# Side-chain replacements in a minibinder against type 2 mannose-6-phosphate isomerase

The target was a type 2 mannose-6-phosphate isomerase, or possibly one domain of it. Its binding site lay mostly across β-strands, where valines, leucines and isoleucines mixed with threonines, histidines and glutamates.

Target sequence: MEHDIRPWGQYWVLEDTDTHKVKRIEVNPGGRLSYQYHHKRAEAWTMVEGIGRITLDGVVKDYHAGETAIIPLGSKHRIENPTSEKLVFIEVQHGTYFGEDDIVRIEDDYNRK

The binder was a 71-residue miniprotein with three helices.

Starting sequence: MNEELKKRFKALMEEWLKLAERYFKGEASDLEIAEQTKEIYSAFAQSDKPLLRKAGKRTVALIEKRIKRLQ

Modelled complex:
């Protein structure tokens, strides 16, 4: 099972197939992911614990446990943990290609390419 | 994931993408999103992978609470 540690938190790959990829993602208090888009996959983010502040094509909305944000192909998106508690969400990717080189980062607090 | 679950999930994801397009146009409700998402996580809850199965079961329960609040 793939596990990766990032400046904002960590994630585990729960399933990786030719039709979908599933991650459990944990975001530290105050952490936020890059504002990014990708060309070959859509995603859905379902909150399991905490509050996710999601920017989708410039529109910001808070999501609570059991709520899902849908991220269409090519949409600019970011999730942020605005609280002092851990944020946990499940990311389901659907598309033709799930490689990290399909990601275009627009803004990154950690200056990653 | 067994072959039957793979077929079910692929169909569910295709329906989800169609729903996403409607949602972006303001044509889909929060209830429709929650119900479709529940179907996806219900498929995960049947997985032979213990961690995915557990995540699926927990997430279905959370979505069901959301659905109750929306109805």
């Amino acid at each position: 099972m793939e596990h990766d540690i990032r400046p904002w938190g960590q994630y585990w790959v729960l399933e990786d197939t030719d039709t979908h990829k599933v991650k459990r993602i944990e975001v530290n208090p105050g952490g936020r992911l890059s504002y990014q888009y990708h060309h070959k996959r859509a995603e859905a983010w379902t909150m399991v614990e905490g509050i996710g502040r999601i920017t989708l094509d410039g529109v910001v909305k808070d999501y609570h446990a059991g709520e899902t944000a849908i991220i269409p192909l090519g949409s600019k998106h970011r999730i942020e943990n605005p609280t002092s508690e851990k944020l946990v969400f499940i990311e389901v990717q659907h598309g033709t290609y799930f490689g990290e080189d399909d990601i275009v980062r627009i803004e990154d607090d950690y200056n990653r390419k | 994931m067994n072959e039957e679950l793979k077929k079910r999930f692929k169909a569910l994801m295709e329906e989800w993408l169609k729903l996403a397009e409607r949602y972006f146009k303001g044509e889909a409700s929060d209830l429709e999103i929650a119900e479709q998402t529940k179907e996806i996580y219900s498929a995960f809850a049947q997985s032979d992978k213990p961690l995915l199965r557990k995540a699926g079961k927990r997430t279905v329960a959370l979505i069901e609470k959301r659905i109750k609040r929306l109805q």

All structures and binding outcomes here were computed, not measured. Each variant was made from the best design so far, called the reference, and compared with it. Replacements always refer to the binder.

1. The first variant combined K49I and I63V. Loop residue K49 had formed a salt bridge with target E15, while I63 in helix 3 grazed target G66. The binder with both replacements was predicted to underperform the reference. I49 packed against target E15 and V63 against G66. Isoleucine cannot pair with a negative charge, a plausible cost, although either replacement could have been responsible.

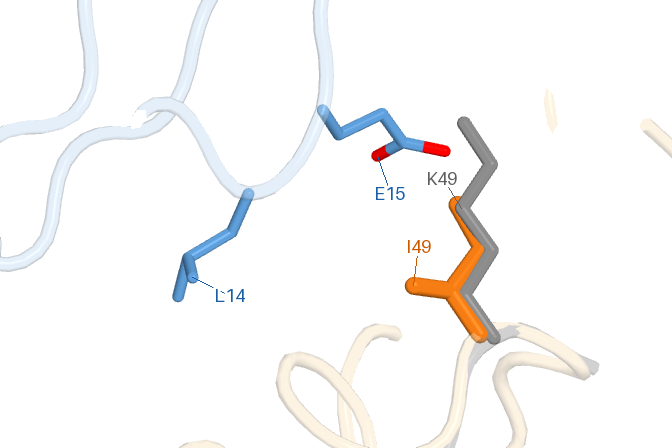
K49I beside target L14 and E15, with the old side chain in gray, the new one in orange and target residues in blue. The close-ups each come from a single predicted structure, whose polar contacts are dashed; the text follows the consensus of the predictions, so the two can differ.

2. Next came M13E and A55R. M13 in helix 1 had rested on target V92 and H94, and A55 in helix 3 just reached target L14 and I90. The pair did essentially nothing to predicted binding. E13 gave up V92 but touched target T19 and hydrogen-bonded to H94. R55 packed against target L14 and R24, bringing two positive charges close together. Gains and penalties may have cancelled.

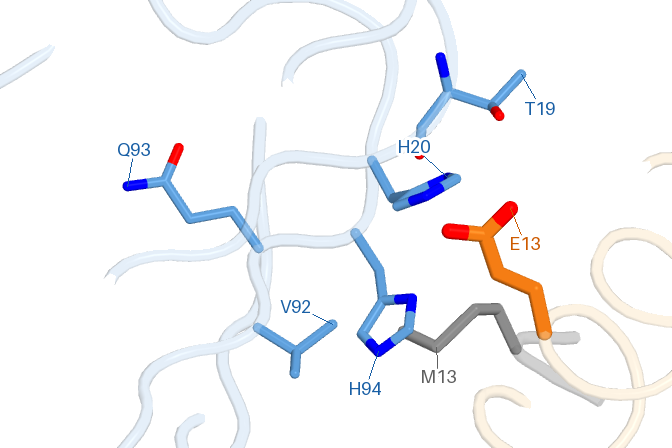
M13E with target T19, H20, V92 and H94.

3. K10N was paired with A43V. K10 in helix 1 had only brushed target T19, and A43 in helix 2 had no lasting contact with the target. This binder outperformed the reference in modelled binding and took its place. N10 hydrogen-bonded to target T19, while V43 still made no steady contact. The short amide may suit this polar loop, but a contribution from V43 could not be excluded.

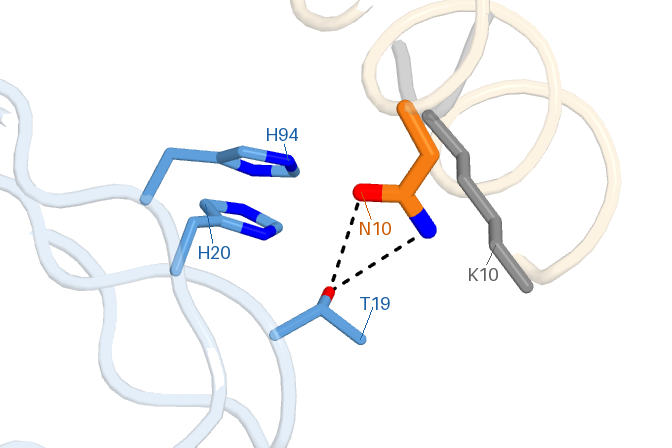
K10N with target T19, H20 and H94.

4. This variant carried F44Y and I63L. In the reference, F44 in helix 2 lay against target V22 and V92, and I63 against target T46. The variant showed greatly reduced predicted binding. Y44 kept only V22, and L63 shifted to target G66. Farther away, binder W16 and F24 both lost target I70, and F24 also lost P72. The added hydroxyl or the altered branching may have disturbed how the helices sat on the strands.

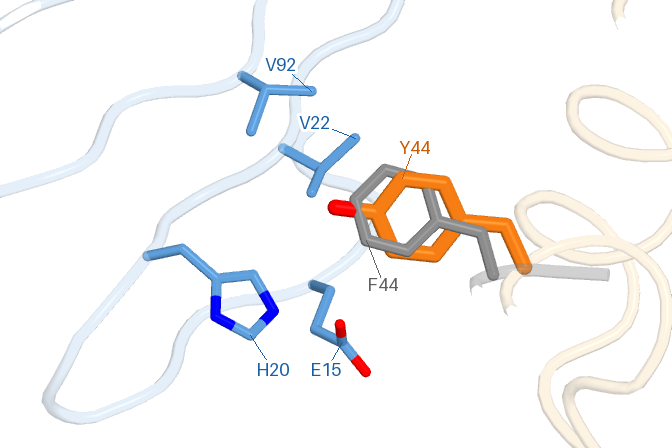
F44Y with target E15, H20, V22 and V92.

5. K49W, on its own, replaced the loop lysine that paired with target E15. It was predicted to be strongly detrimental to binding. The tryptophan hardly reached E15, and no contacts changed elsewhere. Taken with the K49I variant, this suggested that the salt bridge mattered and that a hydrophobic side chain could not stand in for it.

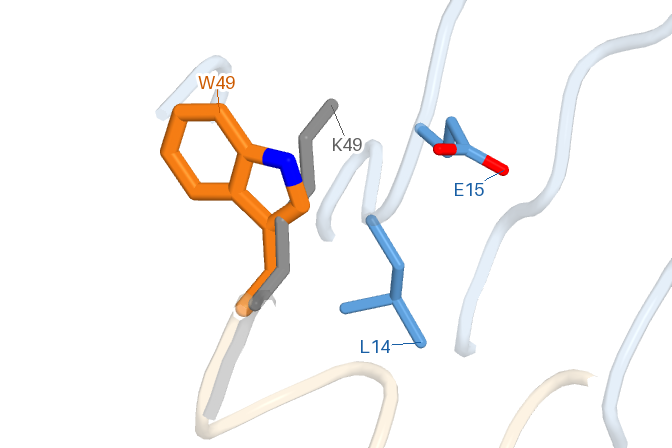
K49W with target L14 and E15.

6. A55Y and L62H both fell in helix 3, where A55 had lightly touched target L14 and I90, and L62 had rested on target V48. The resulting binder fell short of the reference in computed binding. Y55 met target L14 and R24, and H62 kept the V48 contact while adding a hydrogen bond to its backbone. However, binder R58 lost both target V48 and its salt bridge to target E49. The two new rings may have crowded the arginine between them.

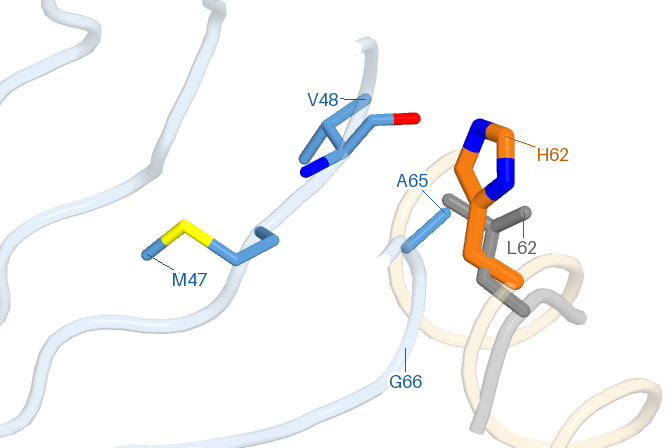
L62H with target M47, V48, A65 and G66.

7. M1K came with I63Y. The binder's M1 had packed against target E15 and made a backbone hydrogen bond to it, while I63 touched target T46. Predicted binding was far worse than for the reference. No reliable bound arrangement emerged, so there were no contacts to explain the drop.

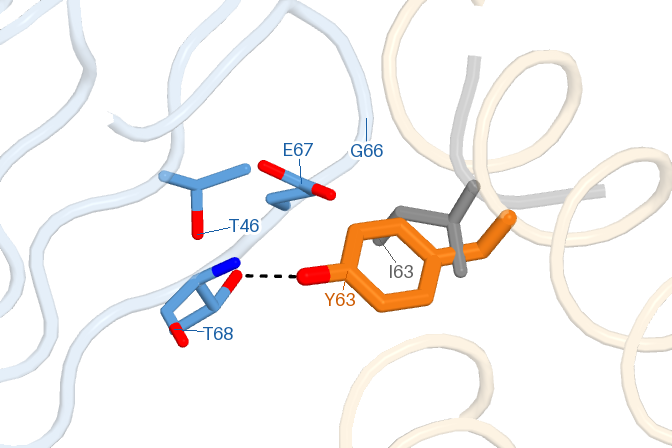
I63Y with target T46, G66, E67 and T68.

8. F44M and L62V altered two hydrophobic contacts, F44 with target V22 and V92, and L62 with target V48. The variant showed improved predicted binding and became the reference. M44 kept V22, while V62 touched target V48, A65 and G66. In helix 1, N10 gained a hydrogen bond to target H20, M13 picked up target V92 and E14 reached target H94. Slimmer side chains may have let the binder settle more closely, though neither was tested alone. Position 44 lost V92 and binder R58 lost its salt bridge here too, so those losses alone probably did not explain variants 4 and 6.

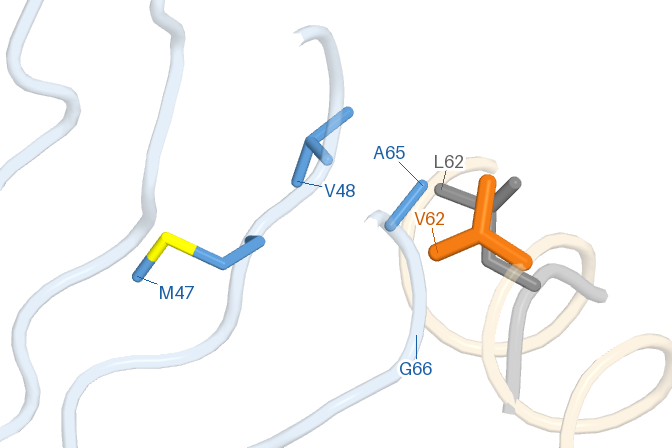
L62V with target M47, V48, A65 and G66.

9. T37S removed a methyl group from a helix 2 residue that leaned on target T68. The replacement was predicted to be neutral for binding. S37 only skimmed T68, while binder L17 gained target A42 and binder F24 lost target I70. The methyl group apparently contributed little.

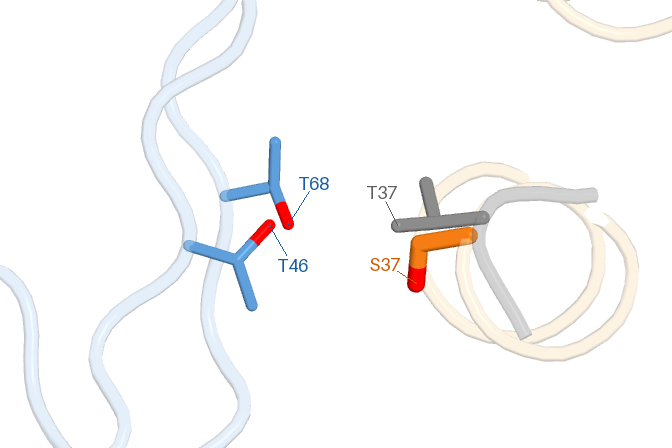
T37S with target T46 and T68.

10. K6E reversed a charge in helix 1, where K6 had touched target T17 and formed a salt bridge with target D18. The binder with K6E roughly matched the reference in modelled binding. E6 lost the bridge but hydrogen-bonded to T17 and reached target H20, which may have compensated.

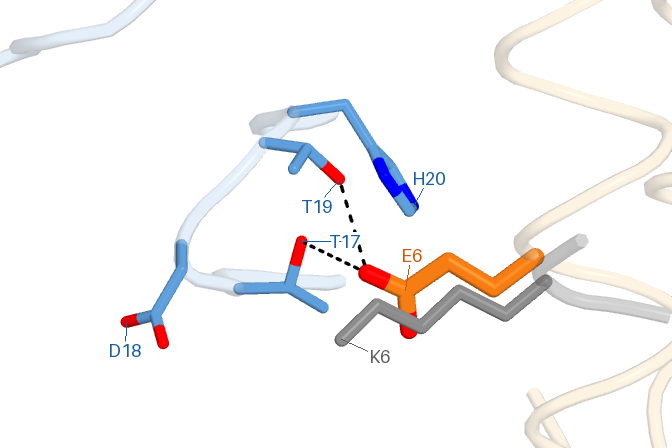
K6E with target T17, D18, T19 and H20.

11. K6Y put an aromatic ring in place of the same lysine, beside target T17 and D18. Its effect on predicted binding was negligible. Y6 lay against target T17 and H20 and hydrogen-bonded to T19, while binder L52 lost target L14. This target loop seemed to offer alternative partners to quite different side chains, making the D18 salt bridge replaceable.

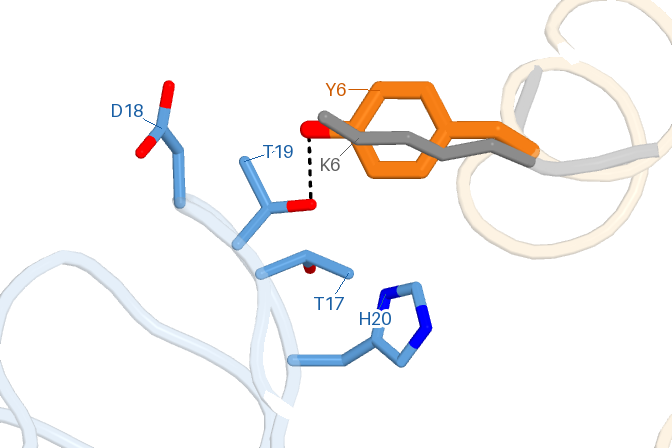
K6Y with target T17, D18, T19 and H20.

12. M1Y was combined with N10H. Binder M1 had contacted target E15 and H20, with a backbone hydrogen bond to E15, and N10 had hydrogen-bonded to target T19 and H20. This binder trailed far behind the reference in computed binding. Y1 found no stable contact, and H10 touched target T19 and H94 without either of the asparagine's hydrogen bonds. Losing the terminal contact, the polar bonds or both probably accounted for the drop.

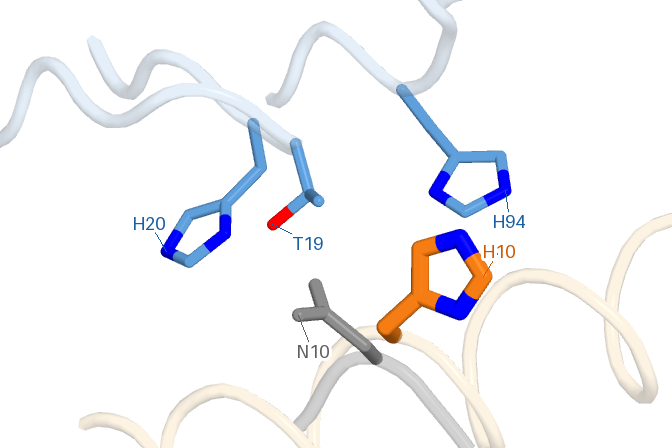
N10H with target T19, H20 and H94.

13. F24I and L52F removed one ring and added another. F24 in helix 1 had covered target L56, I70 and P72, and L52 in helix 3 sat on target L14, E15 and V22. The variant showed reduced predicted binding. F52 kept the leucine's partners, but I24 scarcely reached I70 and P72, and binder E14 lost its hold on target H94. Shorter reach at position 24 was a plausible cause, although it was not isolated.

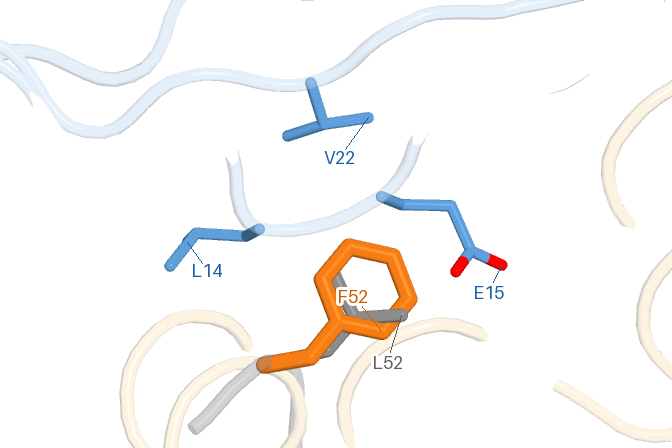
L52F with target L14, E15 and V22.

14. Y41H changed a helix 2 tyrosine that had hydrogen-bonded to target T46 and packed against T46, I90 and V92. The replacement came out about neutral for predicted binding. H41 retained only I90, and binder E14 lost its packing against target H94. The contacts did not explain why this cost so little.

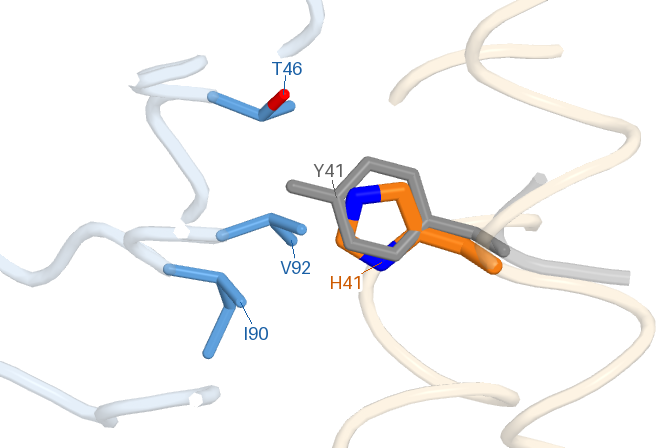
Y41H with target T46, I90 and V92.

15. W16L shrank a helix 1 side chain that had lain on target A44 and I70. The binder with W16L was predicted to outbind the reference and replaced it. L16 kept I70. Along the same helix, K6 moved from target T17 to T19, N10 reached target H94 and L17 met target A42, although F24 lost I70. Tryptophan may have been too bulky for the helix to seat comfortably.

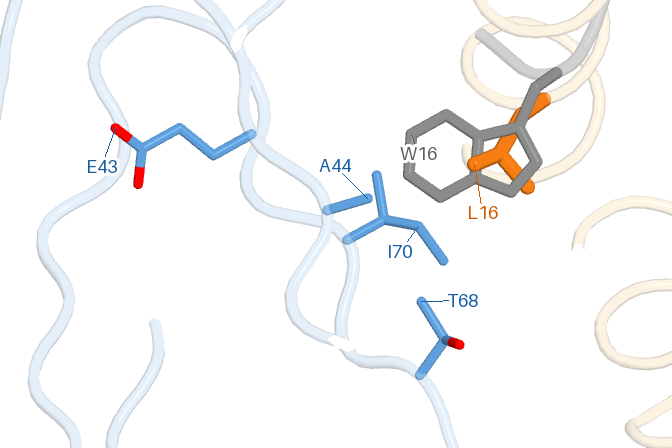
W16L with target E43, A44, T68 and I70.

16. L16M was paired with T59V. L16 had touched target I70, and T59 in helix 3 had rested on target T46 and V48. The variant showed essentially unchanged predicted binding, so the reference stayed. M16 held I70, V59 made only glancing contact with target T46, V48 and I90, and binder Y41 lost its hydrogen bond to T46. The result fitted a preference for a medium-sized hydrophobic residue at position 16.

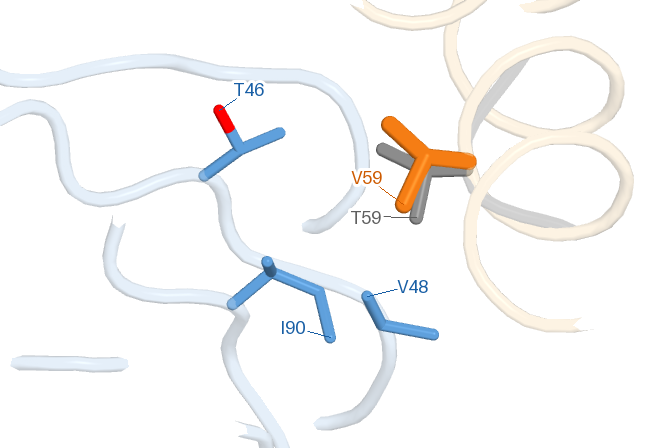
T59V with target T46, V48 and I90.

The best design overall was variant 15, which carried K10N, W16L, A43V, F44M and L62V. Its predicted binding was far better than that of the starting design, and its interface was modelled with confidence.

Final sequence: MNEELKKRFNALMEELLKLAERYFKGEASDLEIAEQTKEIYSVMAQSDKPLLRKAGKRTVAVIEKRIKRLQ

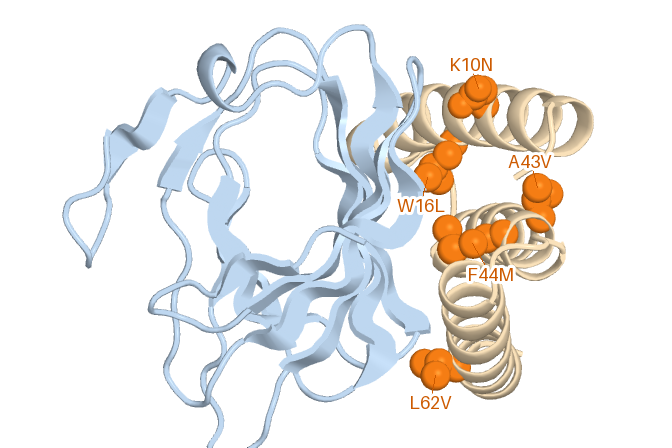
The final complex, with the target in pale blue, the binder in pale orange and side chains that differ from the start as orange spheres.

Against this target, the predictions favored medium-sized hydrophobic side chains over the strands: leucine or methionine at binder position 16 against target I70 and, as a pair, M44 against target V22 and V62 against target V48. Binder L52 covered target L14 and V22, and position 24 seemed to need the reach of phenylalanine toward target L56 and P72. Around this patch, the favored polar contacts were binder K49 with target E15, and probably binder N10 with target T19 and H20 and binder M1 with target E15. Positions 6, 37 and 41 tolerated the replacements tried.

The clearest thing to avoid was a hydrophobic residue in place of K49, followed by tryptophan at position 16. The predictions also disfavored variants that replaced binder M1 or I63, or that carried N10H, F24I, F44Y or L62H, though each of those came with a second replacement that may share the blame.